# Design review of a minibinder against a helix-turn-helix domain protein

The binder covers a surface of the target, a helix-turn-helix domain protein from Planctomycetota, that runs from a helical face to a neighboring pair of strands joined by a glycine-containing loop. Lysines and arginines are plentiful there, interspersed with threonines and some nonpolar side chains.

Target sequence: MWYTTTQTAQRIGIDRKTLMRYLKEGRIKGYRIGGRTKFMEGDIHEYLEGNRINNGYPSCNNKEKRSGISTKRIRQAV

Starting binder, 72 residues: SPEEERAWDRMEDISFGVEDELNAAEAAGIPPEEDPPVVAKIRRLKRILRPEHVDWYRENGMDEIIRLLRAL

The predicted pose of the binder on its target:
């Protein structure tokens, strides 16, 4: 199911400008659909899990690193 | 400058408002070019848009807004 930028920002508790900045930085995944940005439930969940503070251990391996890509994805800072 | 920051903020806020209206129009089956809230927000955007703002739309994947700015 697709979520809008407004719905995603609301779910995560950030404003839409910040959400779009996070998308550009690679902190959250999104999709270009019909000339707008949409988000999948799984991508929102992945973002929330990666920002969990009460976990003393990082429990998820970043799946993107598994593919042999460089250790850092660089996005232009804004 | 604070004036430039306000201009960016206004443009961004209106643009996200356009996206809200586009999502609502799609849900209602209304073509965006014929939806009064969409048209009104696009026209407001045209009045305040500055040349340095244009690339922001491409950077944020807002091709539909670019198309509407040209069409309306």
């Amino acid at each position: 199911m697709w979520y809008t930028t407004t719905q995603t920002a609301q779910r995560i508790g950030i404003d839409r400008k910040t959400l779009m900045r996070y998308l550009k930085e690679g902190r959250i995944k999104g999709y270009r659909i019909g000339g707008r940005t949409k988000f999948m439930e799984g991508d929102i969940h992945e973002y929330l899990e990666g920002n969990r503070i009460n976990n003393g251990y990082p429990s998820c391996n970043n799946k993107e690193k598994r593919s042999g890509i460089s250790t850092k994805r660089i996005r232009q800072a804004v | 400058s604070p004036e430039e920051e306000r201009a960016w903020d206004r443009m961004e806020d209106i643009s996200f408002g356009v996206e809200d209206e586009l999502n609502a129009a799609e849900a209602a089956g209304i073509p965006p070019e014929e939806d009064p809230p969409v048209v009104a927000k696009i026209r407001r955007l045209k009045r305040i848009l500055r040349p340095e703002h244009v690339d922001w739309y491409r950077e944020n994947g807002m091709d539909e807004i670019i198309r509407l700015l040209r069409a309306l």

At the start, binder helix 1 lies across target K17, M20, R16, T6, T4 and R36. Binder helix 3 meets target M20 and K24, and the beginning of helix 4 sits against target G35 and R36. All structures here are computed rather than measured, so every effect on binding is a prediction. Each step mutates the current lead, meaning the best design so far, and is judged against it.

Step 1. The variant carries E59K in helix 3 and D63A in helix 4, and the predicted verdict is an impaired binder. In the starting design, binder E59 only grazes target K24, while binder D63 makes a backbone-to-backbone hydrogen bond with target G35. The variant cannot be placed reliably on the target, so its contacts are unknown. Removing two acids and adding a lysine plausibly suits this basic surface poorly, although neither mutation is tested alone. The starting design remains the current lead.

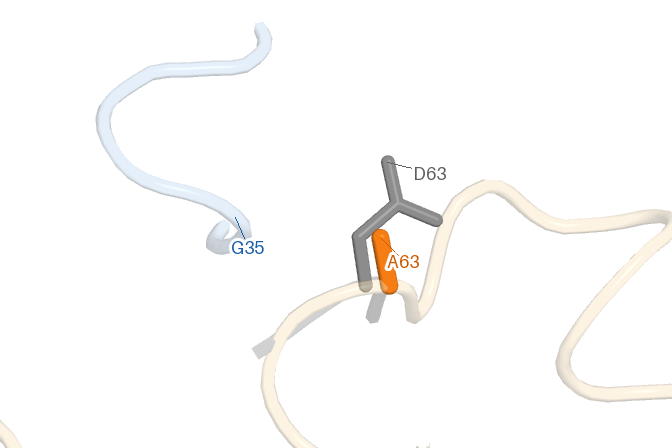
Binder D63A near target G35, with the variant laid onto the earlier pose and the old side chain in gray, the new one in orange and the target residue in blue. Each close-up shows one of several predicted models, with close polar atoms joined by dashes; the text goes by what most predictions agree on, which may be fewer bonds.

Step 2. Should E12H be made in helix 1, recognition of the target is expected to continue essentially unaltered. Binder E12 lies against target K17 and forms a salt bridge with it; histidine keeps the packing without the charge pair. Elsewhere, target K24 exchanges a hydrogen bond from binder N60 for a salt bridge with binder E59. The salt bridge at position 12 appears dispensable, unless that exchange offsets its loss. The mutation is not kept.

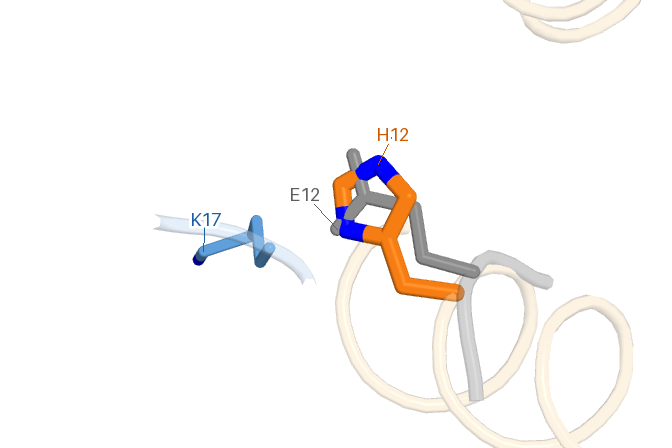
Binder E12H beside target K17.

Step 3. For the variant with N60M in helix 3 and E64L in helix 4, modeled binding improves. Binder N60 touches target M20 and hydrogen-bonds to K24, whereas M60 packs against both and has a backbone hydrogen bond with target T37. Binder L64 keeps the backbone bond and packing at target G35, and rests against R36 where E64 formed a salt bridge. In helix 1, binder E19 gains a salt bridge and a backbone hydrogen bond with target R36, D13 pairs with target K17, and D20 loses its hydrogen bond to target T6. Lysine and arginine have long hydrocarbon stems, and covering these with nonpolar side chains may explain the gain, though the credit cannot be divided. Both mutations enter the current lead.

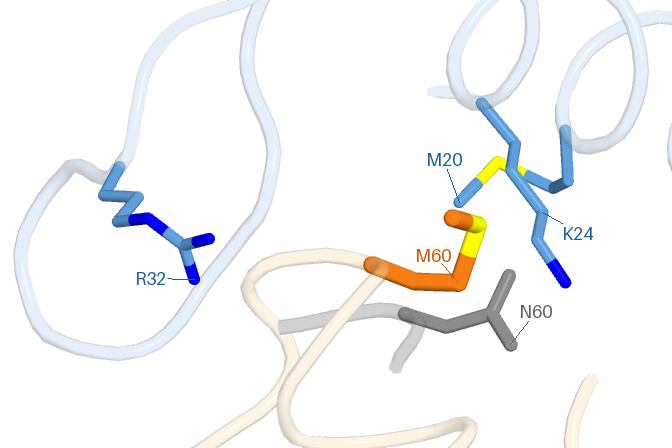
Binder N60M among target M20, K24 and R32.

Step 4. The mutant with D9E and E19D, both in helix 1, is classed by prediction as affinity-neutral. Binder position 9 goes from a salt bridge with target K17 to a glancing contact. Binder D19 retains the bonds that E19 makes to target R36, and adds a hydrogen bond to target T5 and a salt bridge with R16. Binder E59 also gains a backbone hydrogen bond with target R32, and binder M60 reaches target L23. The additional contacts bring no net benefit, and the current lead stands.

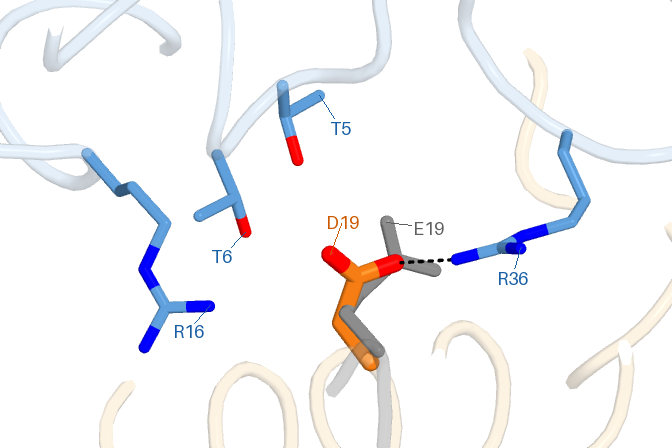
Binder E19D with target T5, T6, R16 and R36.

Step 5. With N23S in binder helix 1, predicted affinity increases relative to the current lead. Binder N23 leans on target T4 and hydrogen-bonds to R36. Serine gives up the T4 contact but keeps the hydrogen bond, and binder D20, one turn away, recovers its bond to target T6. A smaller polar side chain may let this stretch of helix settle more comfortably. N23S is carried forward.

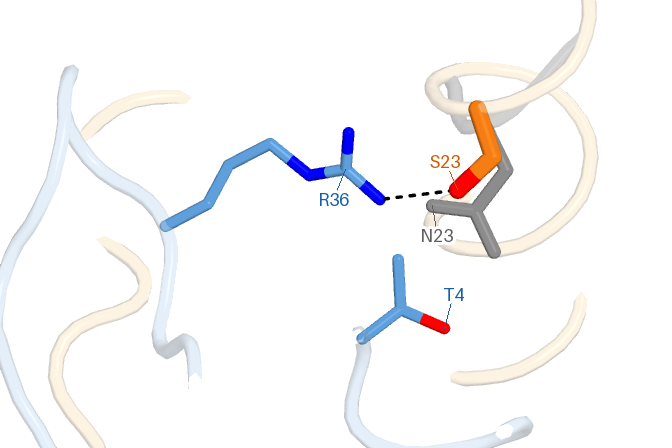
Binder N23S near target T4 and R36, with the old binder laid onto the new pose.

Step 6. For Y57I in helix 3, the computed verdict is an impaired binder. Neither tyrosine nor isoleucine holds a lasting contact with the target. Elsewhere, binder L22 comes off target R36 and binder G61 loses a backbone hydrogen bond to target T37, while binder E59 gains one to target R32 and binder D63 packs against target G35. The effect looks indirect: a smaller, beta-branched residue may alter how the binder's helices sit together. Y57 stays.

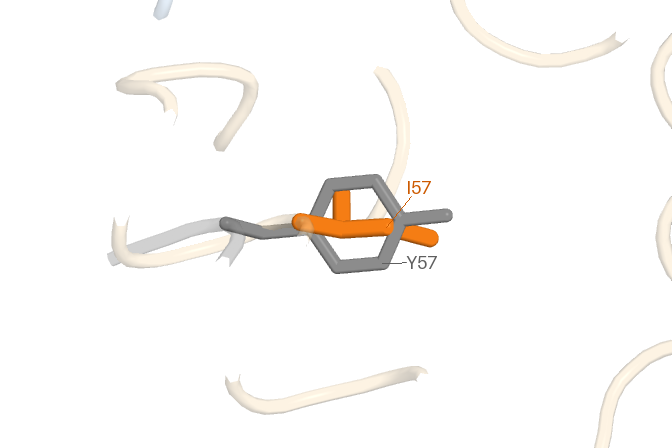
Binder Y57I, with no target residue close enough to be drawn.

Step 7. Should E12L be made in helix 1, recognition of the target is predicted to improve. In the current lead, binder E12 lies against target K17 but forms its salt bridge with target R73. Leucine drops that bridge and keeps the K17 packing, and binder W56 comes into contact with target M20. Since histidine made no clear difference here, the likely advantage is an aliphatic surface against the lysine's stem. E12L joins the current lead.

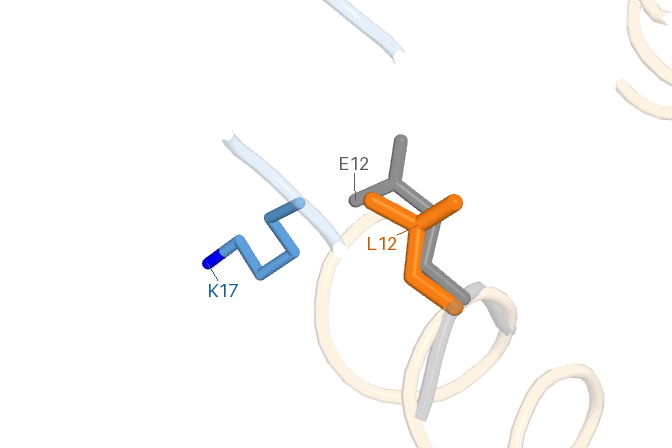
Binder E12L beside target K17, with the old binder laid onto the new pose.

Step 8. For the D9S variant in helix 1, predicted binding persists about unchanged. The salt bridge from binder D9 to target K17 becomes a hydrogen bond from serine. A neutral polar partner seems sufficient here, consistent with step 4, where the bridge also disappears without net cost. The current lead keeps D9.

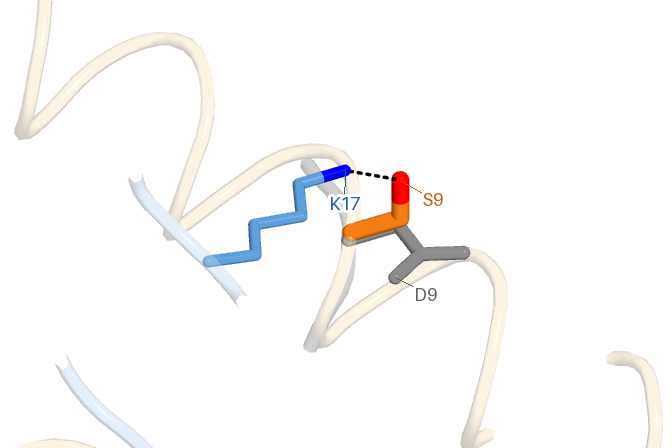
Binder D9S beside target K17.

Step 9. The mutant with M60L in helix 3 and D63N in helix 4 is predicted to be strongly affinity-reducing. Binder M60 spans target M20, L23 and K24, of which leucine reaches only M20, though the backbone hydrogen bond with T37 survives. Binder N63 preserves the backbone bond to target G35. Binder W8 gains contact with target K24, but binder D20, W56 and G61 lose interactions with target T6, M20 and T37, respectively. The shorter, branched leucine probably fills the site less well than methionine, yet the lost charge at position 63 could also matter. Neither mutation is kept.

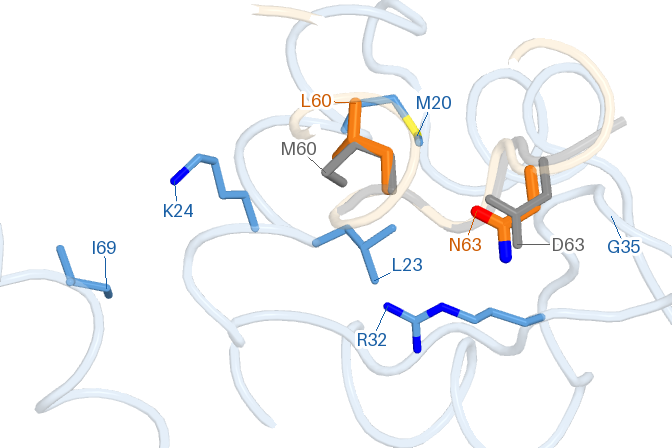
Binder M60L and D63N with target M20, L23, K24, R32 and G35.

Step 10. The variant combines R58E in helix 3 with R67A in helix 4, and the predicted verdict is a severely impaired binder. Binder position 58 keeps its backbone hydrogen bond with target R32. Binder R67 only brushes target G34 and G35, and alanine makes no stable contact. These small differences do not explain so large a loss. Both arginines stay in the current lead.

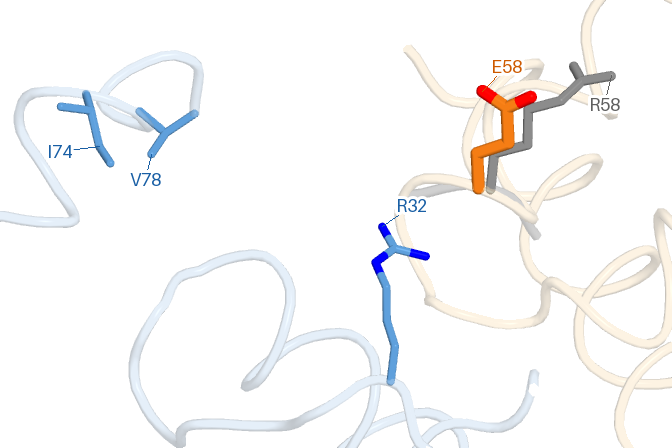
Binder R58E with target R32, I74 and V78.

Step 11. Should D20E in helix 1 and L64D in helix 4 be made, recognition of the target is expected to deteriorate sharply. Binder E20 reproduces the hydrogen bond to target T6 and the salt bridge with R16. Binder D64 holds on to target G35 but no longer packs against R36. Binder E19 also loses its salt bridge with target R36 and binder G61 its hydrogen bonds with target T37, while binder F16 picks up target T5. The contacts suggest that removing the leucine unsettles the strand region, but the longer acid at position 20 may contribute. The pair is dropped.

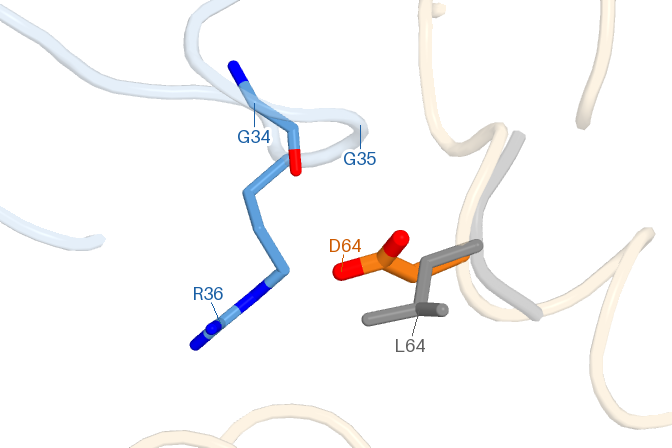
Binder L64D near target G34, G35 and R36, with the old binder laid onto the new pose.

Step 12. For the S23E variant in helix 1, computed binding deteriorates greatly. Glutamate turns serine's hydrogen bond with target R36 into a salt bridge. However, binder D20 loses target T6, binder L22 leaves target R36, and binder G61 loses a backbone hydrogen bond to target T37. Together with step 5, this suggests that small size matters more here than complementary charge. S23 is retained.

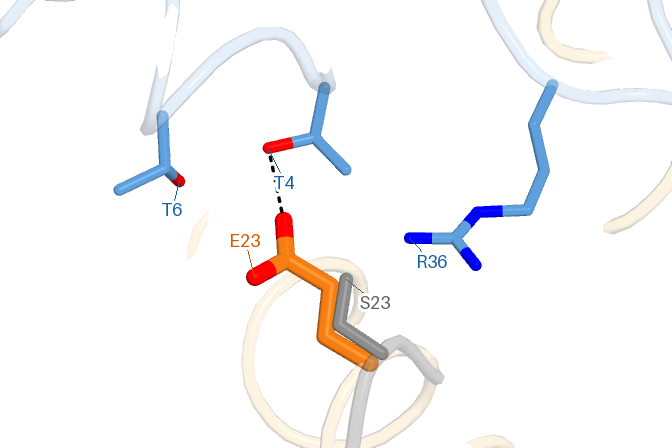
Binder S23E with target T4, T6 and R36.

Step 13. With D20V in binder helix 1, predicted affinity falls far below that of the current lead. Binder D20 hydrogen-bonds to target T6 and pairs with target R16, and a valine side chain can do neither. No dependable arrangement of the complex emerges, so new contacts cannot be described. This site appears to need a polar, probably acidic, partner. D20 stays.

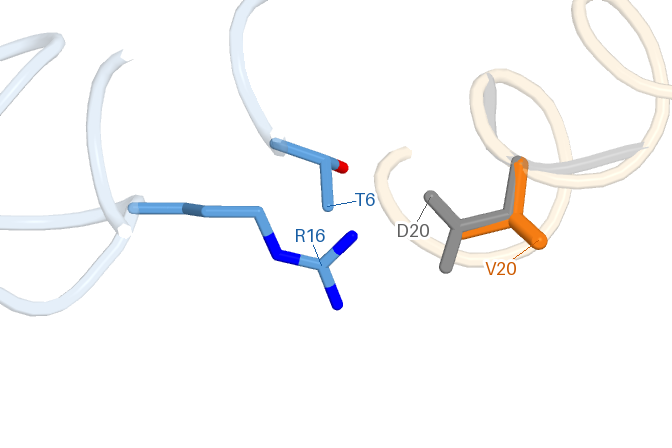
Binder D20V near target T6 and R16, with the variant laid onto the earlier pose.

Step 14. For F16K in helix 1, the modeled verdict is a greatly impaired binder. The ring of binder F16 rests against target R16, K17 and M20, whereas the lysine variant's position on the target is uncertain. The mutation removes a broad nonpolar surface and would put a positive charge beside two basic residues, either of which could account for the loss. F16 is retained.

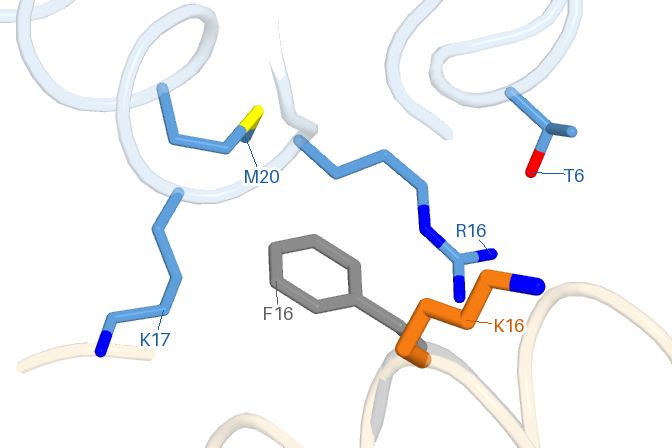
Binder F16K near target T6, R16, K17 and M20, with the variant laid onto the earlier pose.

Step 15. Should F16W and E26D be made in helix 1, predicted recognition of the target continues much as before. Tryptophan keeps the packing against target R16 and M20 but not K17. The shorter binder D26 loses the salt bridge that E26 makes with target R36, and binder G61 loses its backbone-to-backbone bond with target T37. Unless the effects cancel, position 16 accepts another aromatic ring and the bridge from position 26 is optional. The current lead is unchanged.

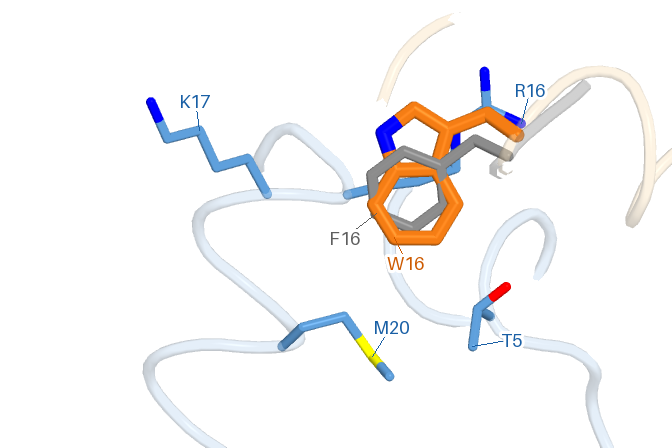
Binder F16W with target T5, R16, K17 and M20.

Step 16. For the variant with D9E and L12M in helix 1, binding is expected to persist at about the same level. Binder E9 maintains the salt bridge with target K17, and binder M12 lies against that lysine as leucine does. Methionine fits the inference that position 12 favors a flexible or aliphatic nonpolar side chain. Neither mutation is adopted.

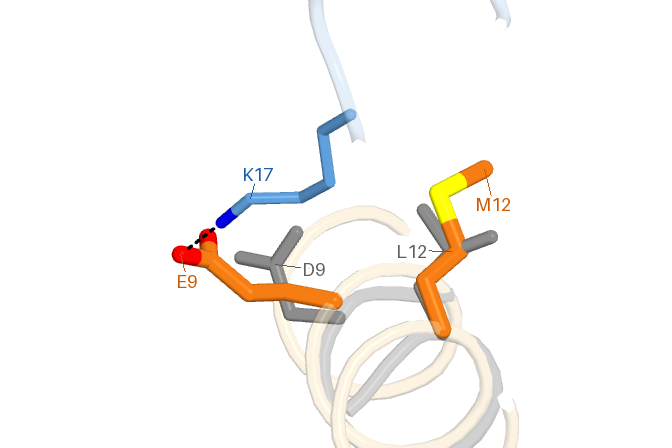
Binder D9E and L12M beside target K17.

The best design overall is the lead established in step 7, which carries E12L, N23S, N60M and E64L. It is predicted to bind far better than the starting design, and its interface is modeled with confidence.

Final binder: SPEEERAWDRMLDISFGVEDELSAAEAAGIPPEEDPPVVAKIRRLKRILRPEHVDWYREMGMDLIIRLLRAL

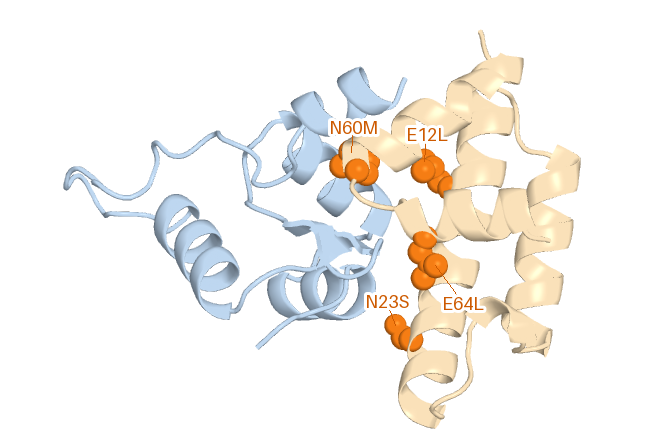
The whole final complex, with the target in pale blue, the binder in pale orange and the side chains that differ from the start as orange spheres.

Against this basic surface, the predictions favor nonpolar packing on target M20 and the lysine and arginine stems, supported by well-placed acids. In binder helix 1, that means an aromatic residue at 16, leucine or methionine at 12, and aspartate at 20 facing target T6 and R16. Target R36 is met by an acid at binder position 19 and a small serine at 23. Binder position 9 is tolerant, and 26 may be too. Further along, the favored pairing is binder M60, across target M20, L23 and K24, with binder L64 against target G35 and R36. Between them, binder G61 and D63 make backbone hydrogen bonds to the target's G35 to T37 segment.

The predictions disfavor lysine at binder position 16, valine at 20 and glutamate at 23, even though the last adds a salt bridge. Paired mutations also argue, less specifically, against leucine at 60, aspartate at 64, and removing the acids at 59 and 63. Binder Y57 and the pair R58 and R67 are best preserved, despite how little their side chains appear to do at the interface.